# Editing a minibinder against a Hyphomicrobiales thioesterase

The target, a thioesterase from Hyphomicrobiales (possibly one domain of it): MTLAPTLLESLPISRAIVAPEWIDGNDHMNACYYLAIIKEPAIEAHNAWDYGVDFRVRTGESNFVLESHVRHFRELKLGDPLLVSTRIVDLDDKRLHLAFEIHNEREAYLAAVAEYVTIHVRMAPPAARPFPAELRDRLERIKAAHERVPMASEARGRLRLSIHTRPGQ

The starting design, a helical minibinder of 66 residues: MRKEALEYVIKWFKENKKDIESGREFLEDLLEMEAEKEYDVKKMELYARLSMNEEDFEELKEKYFQ

Computed backbone of the complex, before any changes:
């Protein structure tokens, strides 16, 4: 079965609610938990791309996070409803650059942007590997579709594959 | 103008995103706005920006949003 049309036309969108364990004693979102916000959205997106749990079980391959970065624009409070979009920004032969826009849905503002750079790996024994050709093609098509959807100007990434691929380059 | 914007966005989601779960969820929220006559322009714009291609979104903004 080919990719569902939604993978070619839409960003993955996940909903969440700011949880009590993410809040410090002054009722504002602790900065260290912004990566916790994107955990489930990232899982959901990877599953939709057939690059999640079923892929790992089937192939013995997965990905690890090499870098993360978060920019904070406006505070979040306990119980705030969130929309989290996931976008493929770039990829190369073995790495994937993702950006996550975190919005307060009720007030309709961008609260933060998170980014991952991940690397494709064989799990046992661990080793970096190029994406299998079919996966690489699938991710490239998804990236092209995501490029057609507007990005918030504040969401331009700070991570770059070229900066972090080779020393001195 | 806000009512007309909402009607346009609802129509767009019905025509383009009815088969996508997040699109159906946004459409449900937009229909609730219409039924309650709560024309939340910021929320409409957010749903549109996350869902529309750049060309459709820019057209929406030119016609209905400033």
């Amino acid at each position: 079965m080919t990719l569902a049309p939604t993978l070619l036309e839409s960003l993955p969108i996940s909903r969440a609610i700011v949880a009590p364990e993410w809040i410090d004693g002054n009722d504002h979102m602790n900065a260290c938990y912004y990566l916790a916000i994107i955990k489930e959205p990232a899982i959901e997106a990877h599953n939709a791309w057939d690059y999640g749990v079923d892929f790992r079980v089937r192939t013995g391959e997965s990905n690890f996070v090499l870098e993360s970065h978060v920019r904070h624009f406006r505070e979040l409070k306990l119980g705030d409803p969130l929309l989290v979009s996931t976008r493929i920004v770039d990829l190369d032969d073995k790495r994937l650059h993702l950006a996550f826009e975190i919005h307060n849905e009720r007030e309709a503002y961008l609260a933060a942007v998170a980014e991952y750079v991940t690397i494709h790996v064989r799990m046992a024994p661990p080793a970096a590997r190029p994406f299998p050709a079919e996966l690489r093609d699938r991710l490239e098509r998804i990236k092209a579709a995501h490029e057609r959807v507007p990005m918030a100007s504040e969401a331009r990434g700070r991570l770059r594959l070229s900066i972090h691929t080779r020393p001195g380059q | 103008m806000r009512k007309e914007a909402l009607e346009y966005v609802i129509k767009w989601f019905k025509e383009n995103k009815k088969d996508i779960e997040s699109g159906r969820e946004f459409l449900e929220d937009l229909l609730e706005m219409e039924a309650e006559k709560e024309y939340d322009v910021k929320k409409m714009e957010l749903y549109a920006r996350l869902s529309m291609n750049e060309e459709d979104f820019e057209e929406l903004k030119e016609k209905y949003f400033q």

The target site centres on strands that expose hydrophobic I13 and L83 alongside R15, S85, E101 and H103. Around them lie a loop spanning E105 to A108, a stretch from E147 to A152, and T6, L7 and S10 near the N terminus.

All structures and outcomes here are computed rather than measured, with binding predicted from a model's scoring of the interface. Each variant is made from and compared with the reference, the best design so far, which is initially the starting design. Edits always name binder residues.

## 1. F26S, D40W, F57Y

Together, F26S, D40W and F57Y are predicted to impair binding severely. In the reference, binder F26 rests on target L83 and binder F57 on target P150, while binder D40 only grazes target R106. The variant cannot be placed reliably on the target, so its contacts are unknown. Serine gives up a hydrophobic surface, which may matter, but the edits cannot be judged separately.

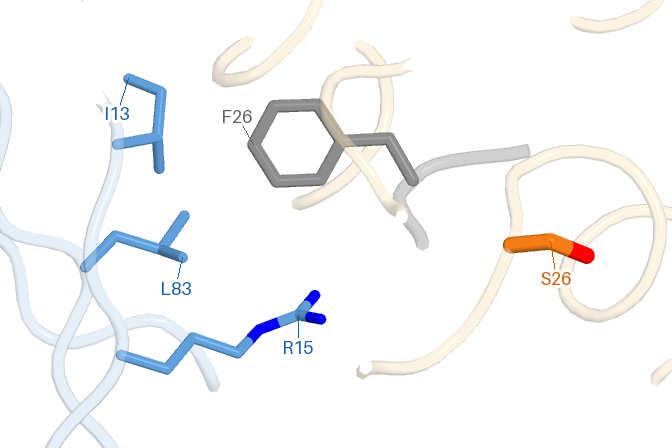
F26S overlaid on the reference pose near target I13, R15 and L83, with the old side chain gray, the new one orange and target residues blue. Throughout, dashed lines are the polar contacts of just the one model drawn; the text counts only contacts that most of the models share.

## 2. L46Y

The predicted effect of L46Y is strongly negative. Binder L46, on helix 3, nestles against target L83, H103 and A108, and with tyrosine there is no dependable pose. A longer, rigid side chain with a polar tip probably fits poorly in this space.

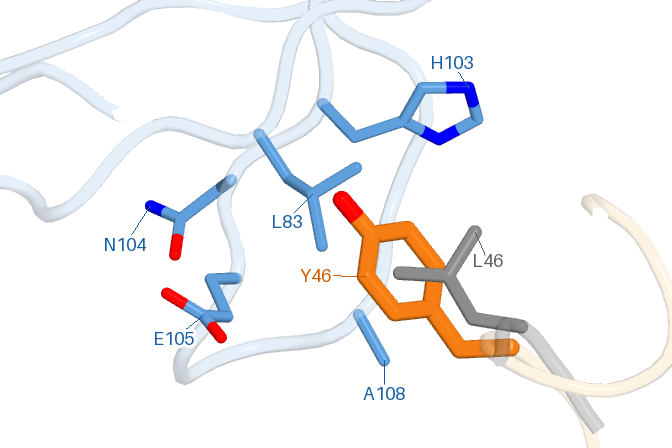
L46Y with target L83, H103, N104, E105 and A108.

## 3. I20L, F26Y, R49M

The variant carrying I20L, F26Y and R49M is far inferior by the score. Binder I20 and F26 ordinarily touch target T6 and L83, respectively. Binder R49 does more: it forms a salt bridge with target E101, hydrogen-bonds to H103 and the P150 backbone, and lies against P150 and A152. Methionine cannot reproduce those polar interactions, a plausible cost, though the variant's placement is uncertain and the other edits may contribute.

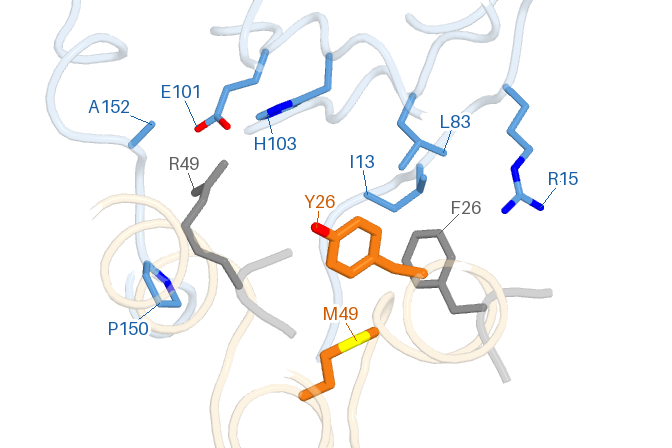
R49M and F26Y overlaid on the reference pose, with target L83, E101, H103 and P150.

## 4. N53I

N53I is predicted to be highly deleterious. Binder N53 sits in the loop before helix 4, only brushing target R148 and P150, and the variant has no trustworthy pose. The contacts do not explain this result; perhaps the loop needs a conformation that branched isoleucine disfavors.

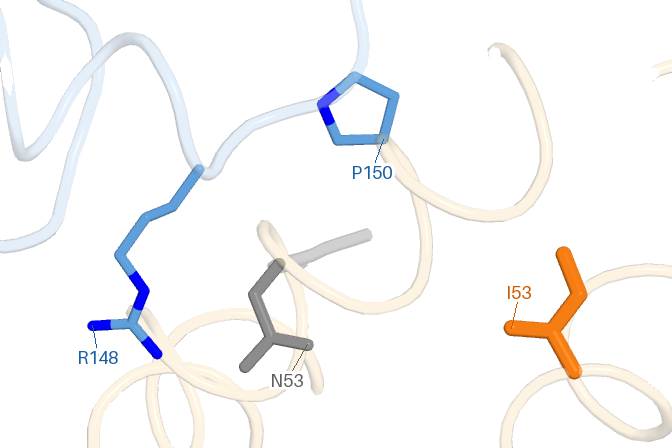
N53I overlaid on the reference pose beside target R148 and P150.

## 5. K42Y

K42Y is predicted to impair binding greatly. Binder K42, on helix 3, makes only marginal contact with target E107 and A108, and the tyrosine variant cannot be positioned with confidence. No lost interaction accounts for this, although a bulky ring might crowd the target loop.

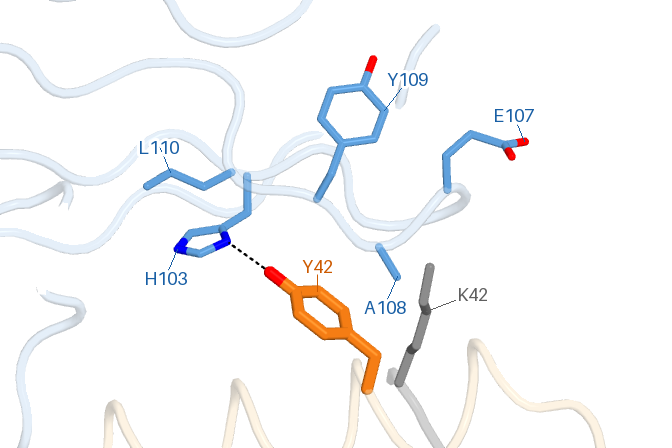
K42Y with target H103, E107, A108, Y109 and L110.

## 6. S22L

By the score, S22L is much inferior to the reference. Both serine and leucine at this helix 2 position lie against target I13. Elsewhere, binder L50 gains contact with target L83, while binder K43 loses contact with target E105. The larger side chain may shift how the helices sit, so a hydrophobic partner need not call for a bigger hydrophobic residue.

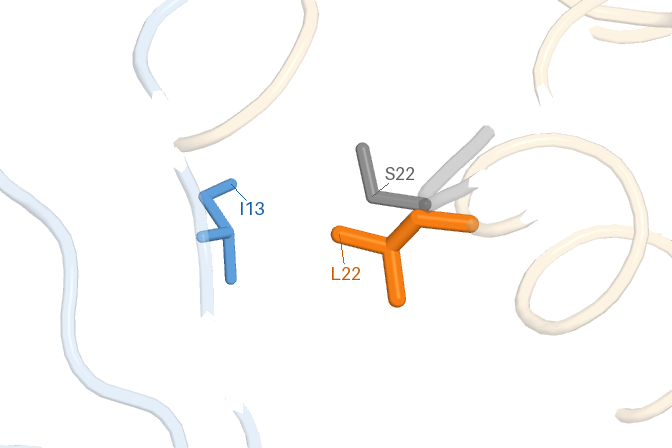
S22L beside target I13.

## 7. K17Y, E25D, R49I

Combining K17Y, E25D and R49I has a large negative predicted effect. In the reference, binder K17 hydrogen-bonds to target S10 and the E9 backbone, and binder E25 pairs with target R15. No reliable complex emerges for the variant. Aspartate shortens the reach toward target R15 and isoleucine cannot pair with target E101, so several polar links may fail together.

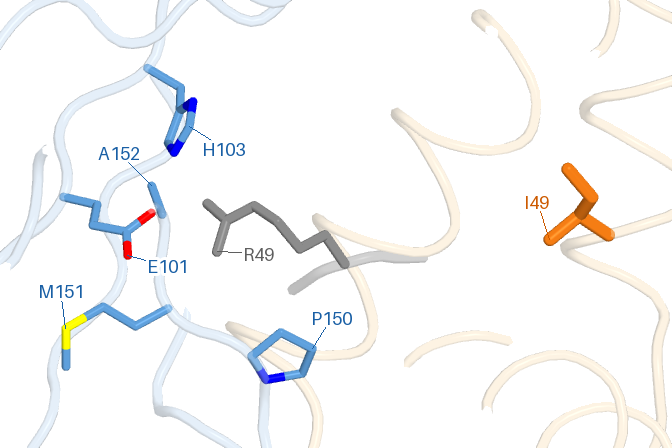
R49I overlaid on the reference pose, with target E101, H103 and P150 to A152.

## 8. D29N, L46F, L50F

D29N, L46F and L50F are jointly predicted to be very deleterious. Binder D29 forms a salt bridge with target R15, though it also lies near the like-charged E105. Binder L46 and L50 cover target L83 and I13, respectively. The new pose is unresolved; the lost charge, crowding by the rings, or both could be responsible.

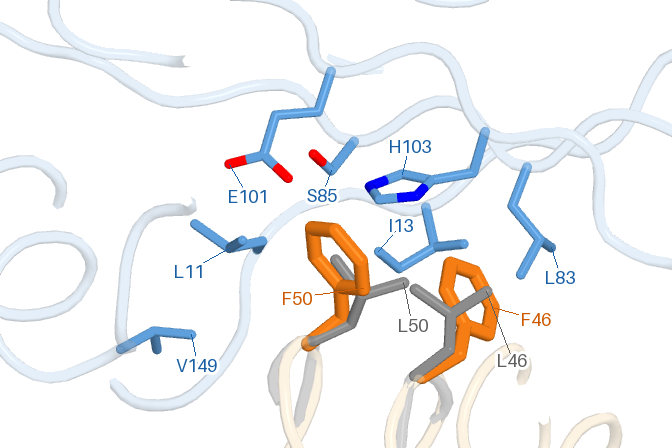
L50F and L46F overlaid on the reference pose, with target I13, L83, S85 and H103.

## 9. L50F

On its own, L50F is predicted to impair binding sharply. Leucine at this helix 3 position touches target I13, whereas phenylalanine also reaches L83, S85 and H103. Wider contact does not guarantee a better fit: the ring may wedge against the strands and disturb the seating of its neighbors.

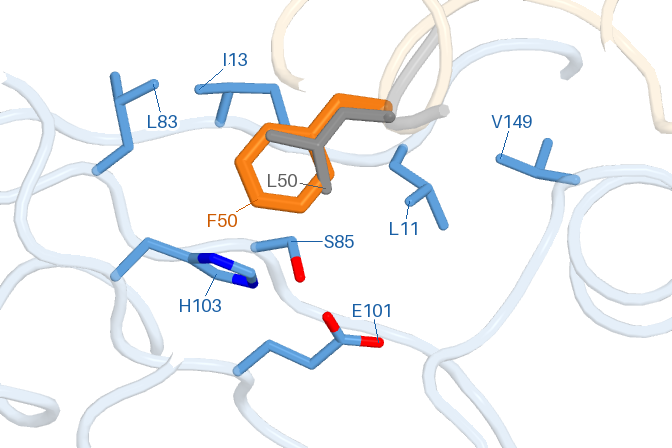
L50F among target L11, I13, L83, S85 and H103.

## 10. F57E

F57E leaves the design far inferior by the score. Binder F57, on helix 4, lies against target P150, and the glutamate variant finds no convincing placement. Aromatic rings pair well with proline rings, so putting a charge here probably removes a useful nonpolar contact.

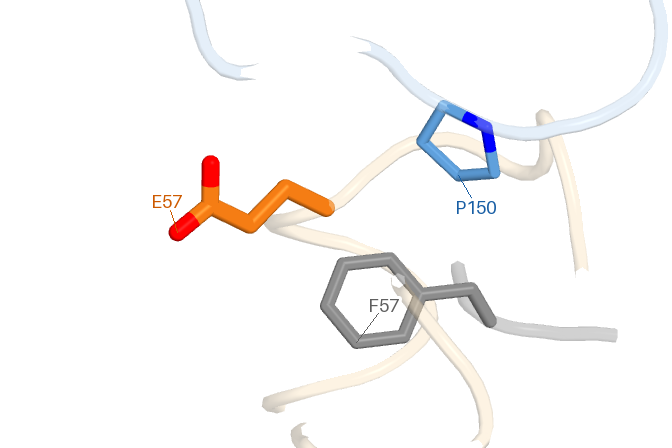
F57E overlaid on the reference pose beside target P150.

## 11. E54K

E54K is predicted to improve binding. Binder E54, on helix 4, makes a backbone-to-backbone hydrogen bond with target R148. Lysine keeps it, adds a hydrogen bond to the backbone of target E147, and lies along R148, V149 and P150. A target helix ends here, and its exposed carbonyls probably suit a positive side chain better than a negative one. This variant becomes the reference.

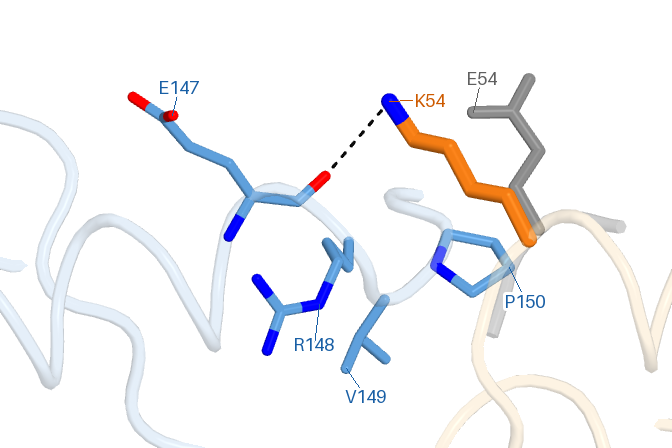
E54K with target E147, R148, V149 and P150.

## 12. F26L

F26L is predicted to be about neutral. In the current reference, binder F26 on helix 2 covers target I13, R15 and L83, which leucine scarcely reaches. Target R15 loses its salt bridge to binder E25 but gains a hydrogen bond from binder Y47, and binder L50 moves from target I13 to L83. These adjustments may offset the smaller side chain. The reference keeps F26.

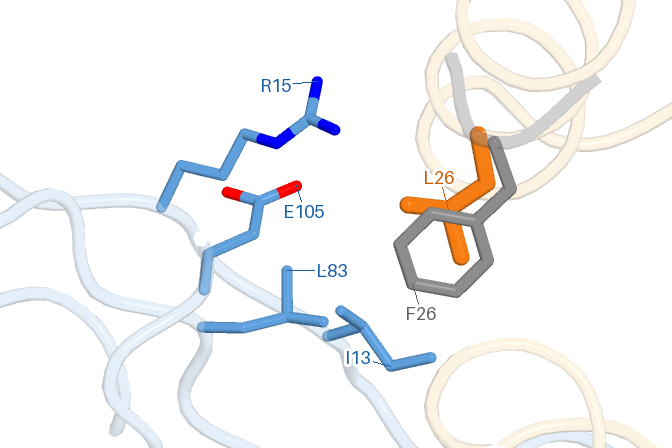
F26L with target I13, R15, L83 and E105.

## 13. S22D, D40K, R49F

The predicted effect of S22D, D40K and R49F is severely negative. Binder S22 normally touches target I13, and binder D40 is peripheral. With no credible pose for the variant, the causes are conjecture: aspartate brings charge beside a hydrophobic residue, and phenylalanine cannot replace arginine's polar bonds to target E101, H103 and P150.

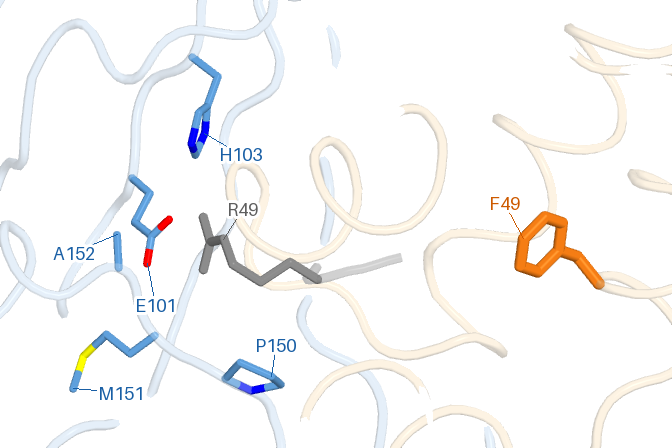
R49F overlaid on the reference pose, with target E101, H103 and P150 to A152.

## 14. K17H, F26I, D40E

With K17H, F26I and D40E, the design is greatly inferior by the score. Its position on the target is uncertain. Histidine may fall short of target S10, which binder K17 reaches, and branched isoleucine may fit poorly over target I13, R15 and L83. Since leucine is tolerated at position 26, loss of the ring alone seems an insufficient explanation.

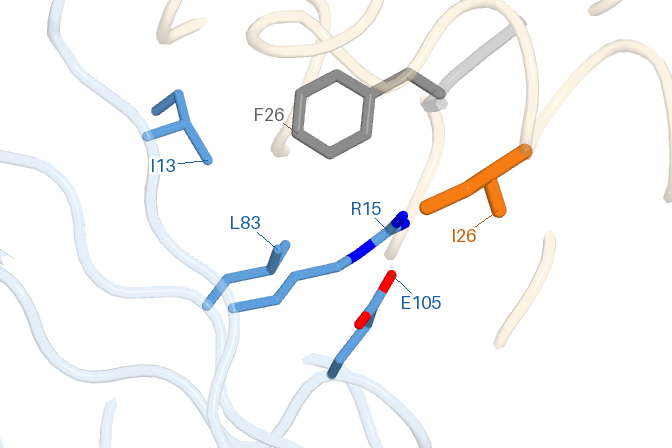
F26I overlaid on the reference pose, with target I13, R15, L83 and E105.

## 15. L46W, R49L, K54G

L46W, R49L and K54G together are predicted to impair binding heavily. The variant has no well-defined pose, and each edit has a plausible cost. Tryptophan may overfill the space by target L83, H103 and A108, leucine cannot pair with target E101, and glycine removes the side chain lying along target R148 to P150.

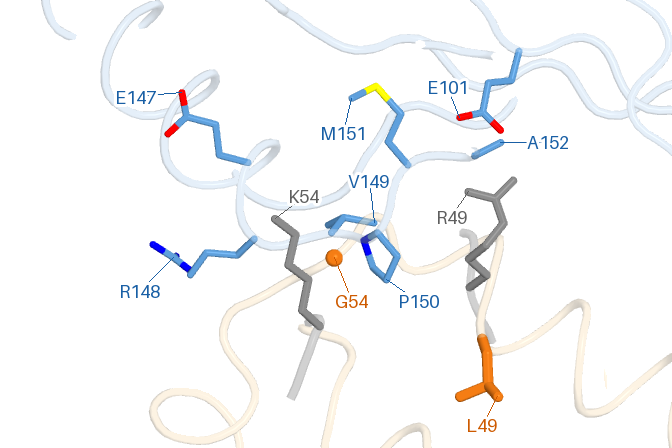
R49L and K54G overlaid on the reference pose, with target E101 and E147 to A152.

## 16. I20V, Y47W, M52R

The set I20V, Y47W and M52R is predicted to be strongly deleterious. Binder Y47, on helix 3, rests on target L83 and E105 and hydrogen-bonds to the latter. Binder I20 touches target T6 and L7, while binder M52 skims target R148 to P150. Losing the tyrosine hydroxyl could matter, but the new contacts cannot be established and no edit is isolated.

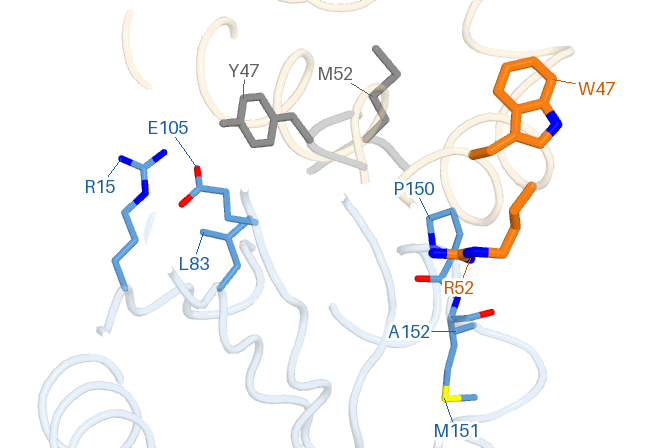
Y47W and M52R overlaid on the reference pose, with target R15, L83, E105 and P150.

## 17. I20L, E25K, M52L

For I20L, E25K and M52L, the predicted effect is large and negative. Binder L20 retains contact with target T6 but loses L7, and position 52 stays marginal. At binder position 25, the salt bridge to target R15 disappears. The neutral F26L variant also loses that bridge, so repulsion between lysine and arginine, or the other edits, may matter more than the loss itself.

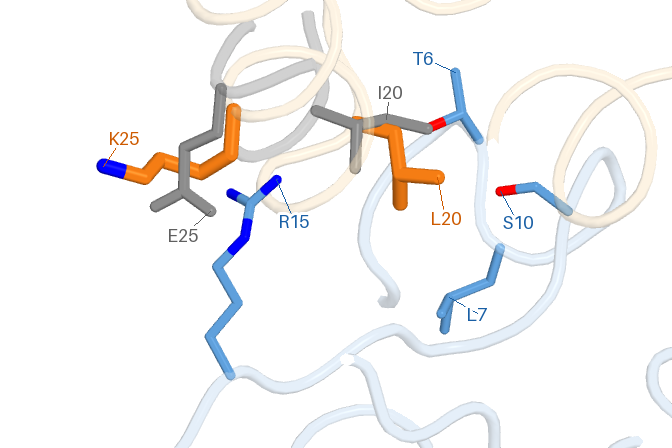
I20L and E25K with target T6, L7, S10 and R15.

## 18. E28K, L31E, K54R

The variant with E28K, L31E and K54R is superior by the score. Binder positions 28 and 31, on helix 2, have no persistent target contact before or after. Binder R54 keeps the hydrogen bonds to the target E147 and R148 backbones but lacks lysine's packing. Elsewhere, binder D19 now touches and hydrogen-bonds to target T6, and binder Y47 bonds to target R15. A subtle reseating may explain the gain, which cannot be assigned to one edit. All three enter the reference.

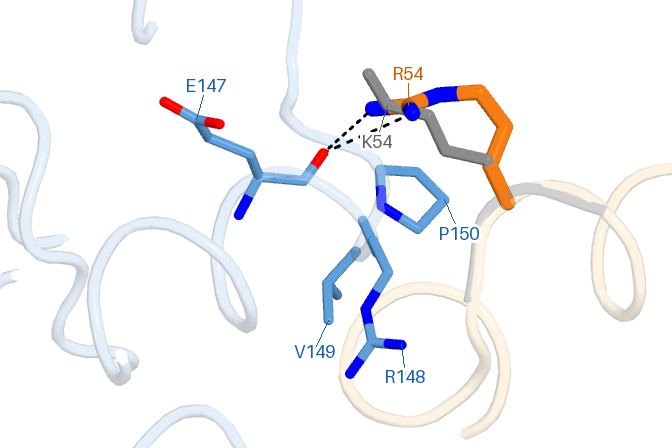
K54R with target E147, R148, V149 and P150.

## 19. K43R

K43R is predicted to be essentially neutral. Binder K43, on helix 3, only grazes target E105, R106 and A108. Arginine settles against target R106, but binder Y47 loses its hydrogen bond to target R15. These changes may cancel, and the edit is not carried forward.

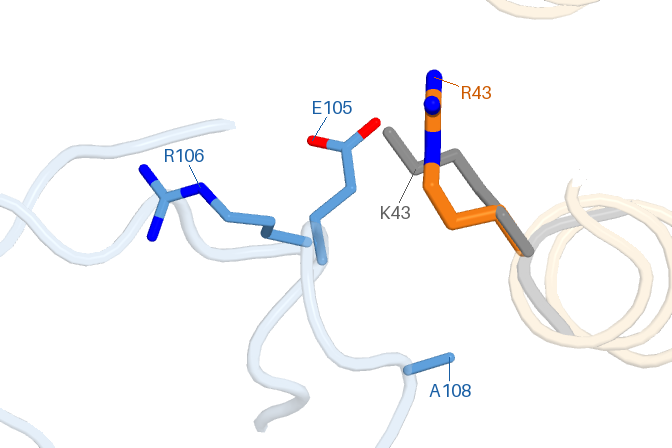
K43R with target E105, R106 and A108.

## The final design

The best design overall is variant 18, which differs from the start by E28K, L31E and E54R. It is far superior to the start by the score, and its interface is modelled with confidence.

Its sequence: MRKEALEYVIKWFKENKKDIESGREFLKDLEEMEAEKEYDVKKMELYARLSMNREDFEELKEKYFQ

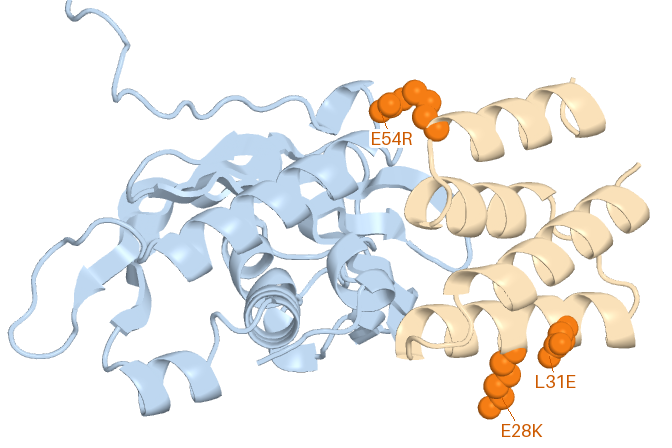
The final complex, with the target pale blue, the binder pale orange and side chains that differ from the start as orange spheres.

## What this target wants from a binder

The predictions favor a closely fitted hydrophobic centre over target I13, L83 and H103, with leucines at binder positions 46 and 50 and a small residue at 22. Enlarging any of these alone is predicted to be very deleterious. Position 26 accepts phenylalanine or leucine, and phenylalanine is much preferred to glutamate at 57, against target P150.

Around that centre, the favored designs match polar groups. Binder R49 engages target E101, H103 and P150, binder Y47 bonds to target E105, and binder E25 and D29 face target R15. Binder K17, D19 and I20 meet the target's N-terminal segment. Support for these residues comes from modelled contacts and, where they are edited, only from combined edits. At position 54, the predictions favor a long, positive hydrogen-bond donor near the target E147 backbone, shown directly for lysine and consistent with arginine.

The predictions argue against aromatic bulk at 46 and 50, nonpolar replacements at 49, and assuming that lightly contacting positions such as 42 and 53 are free to change.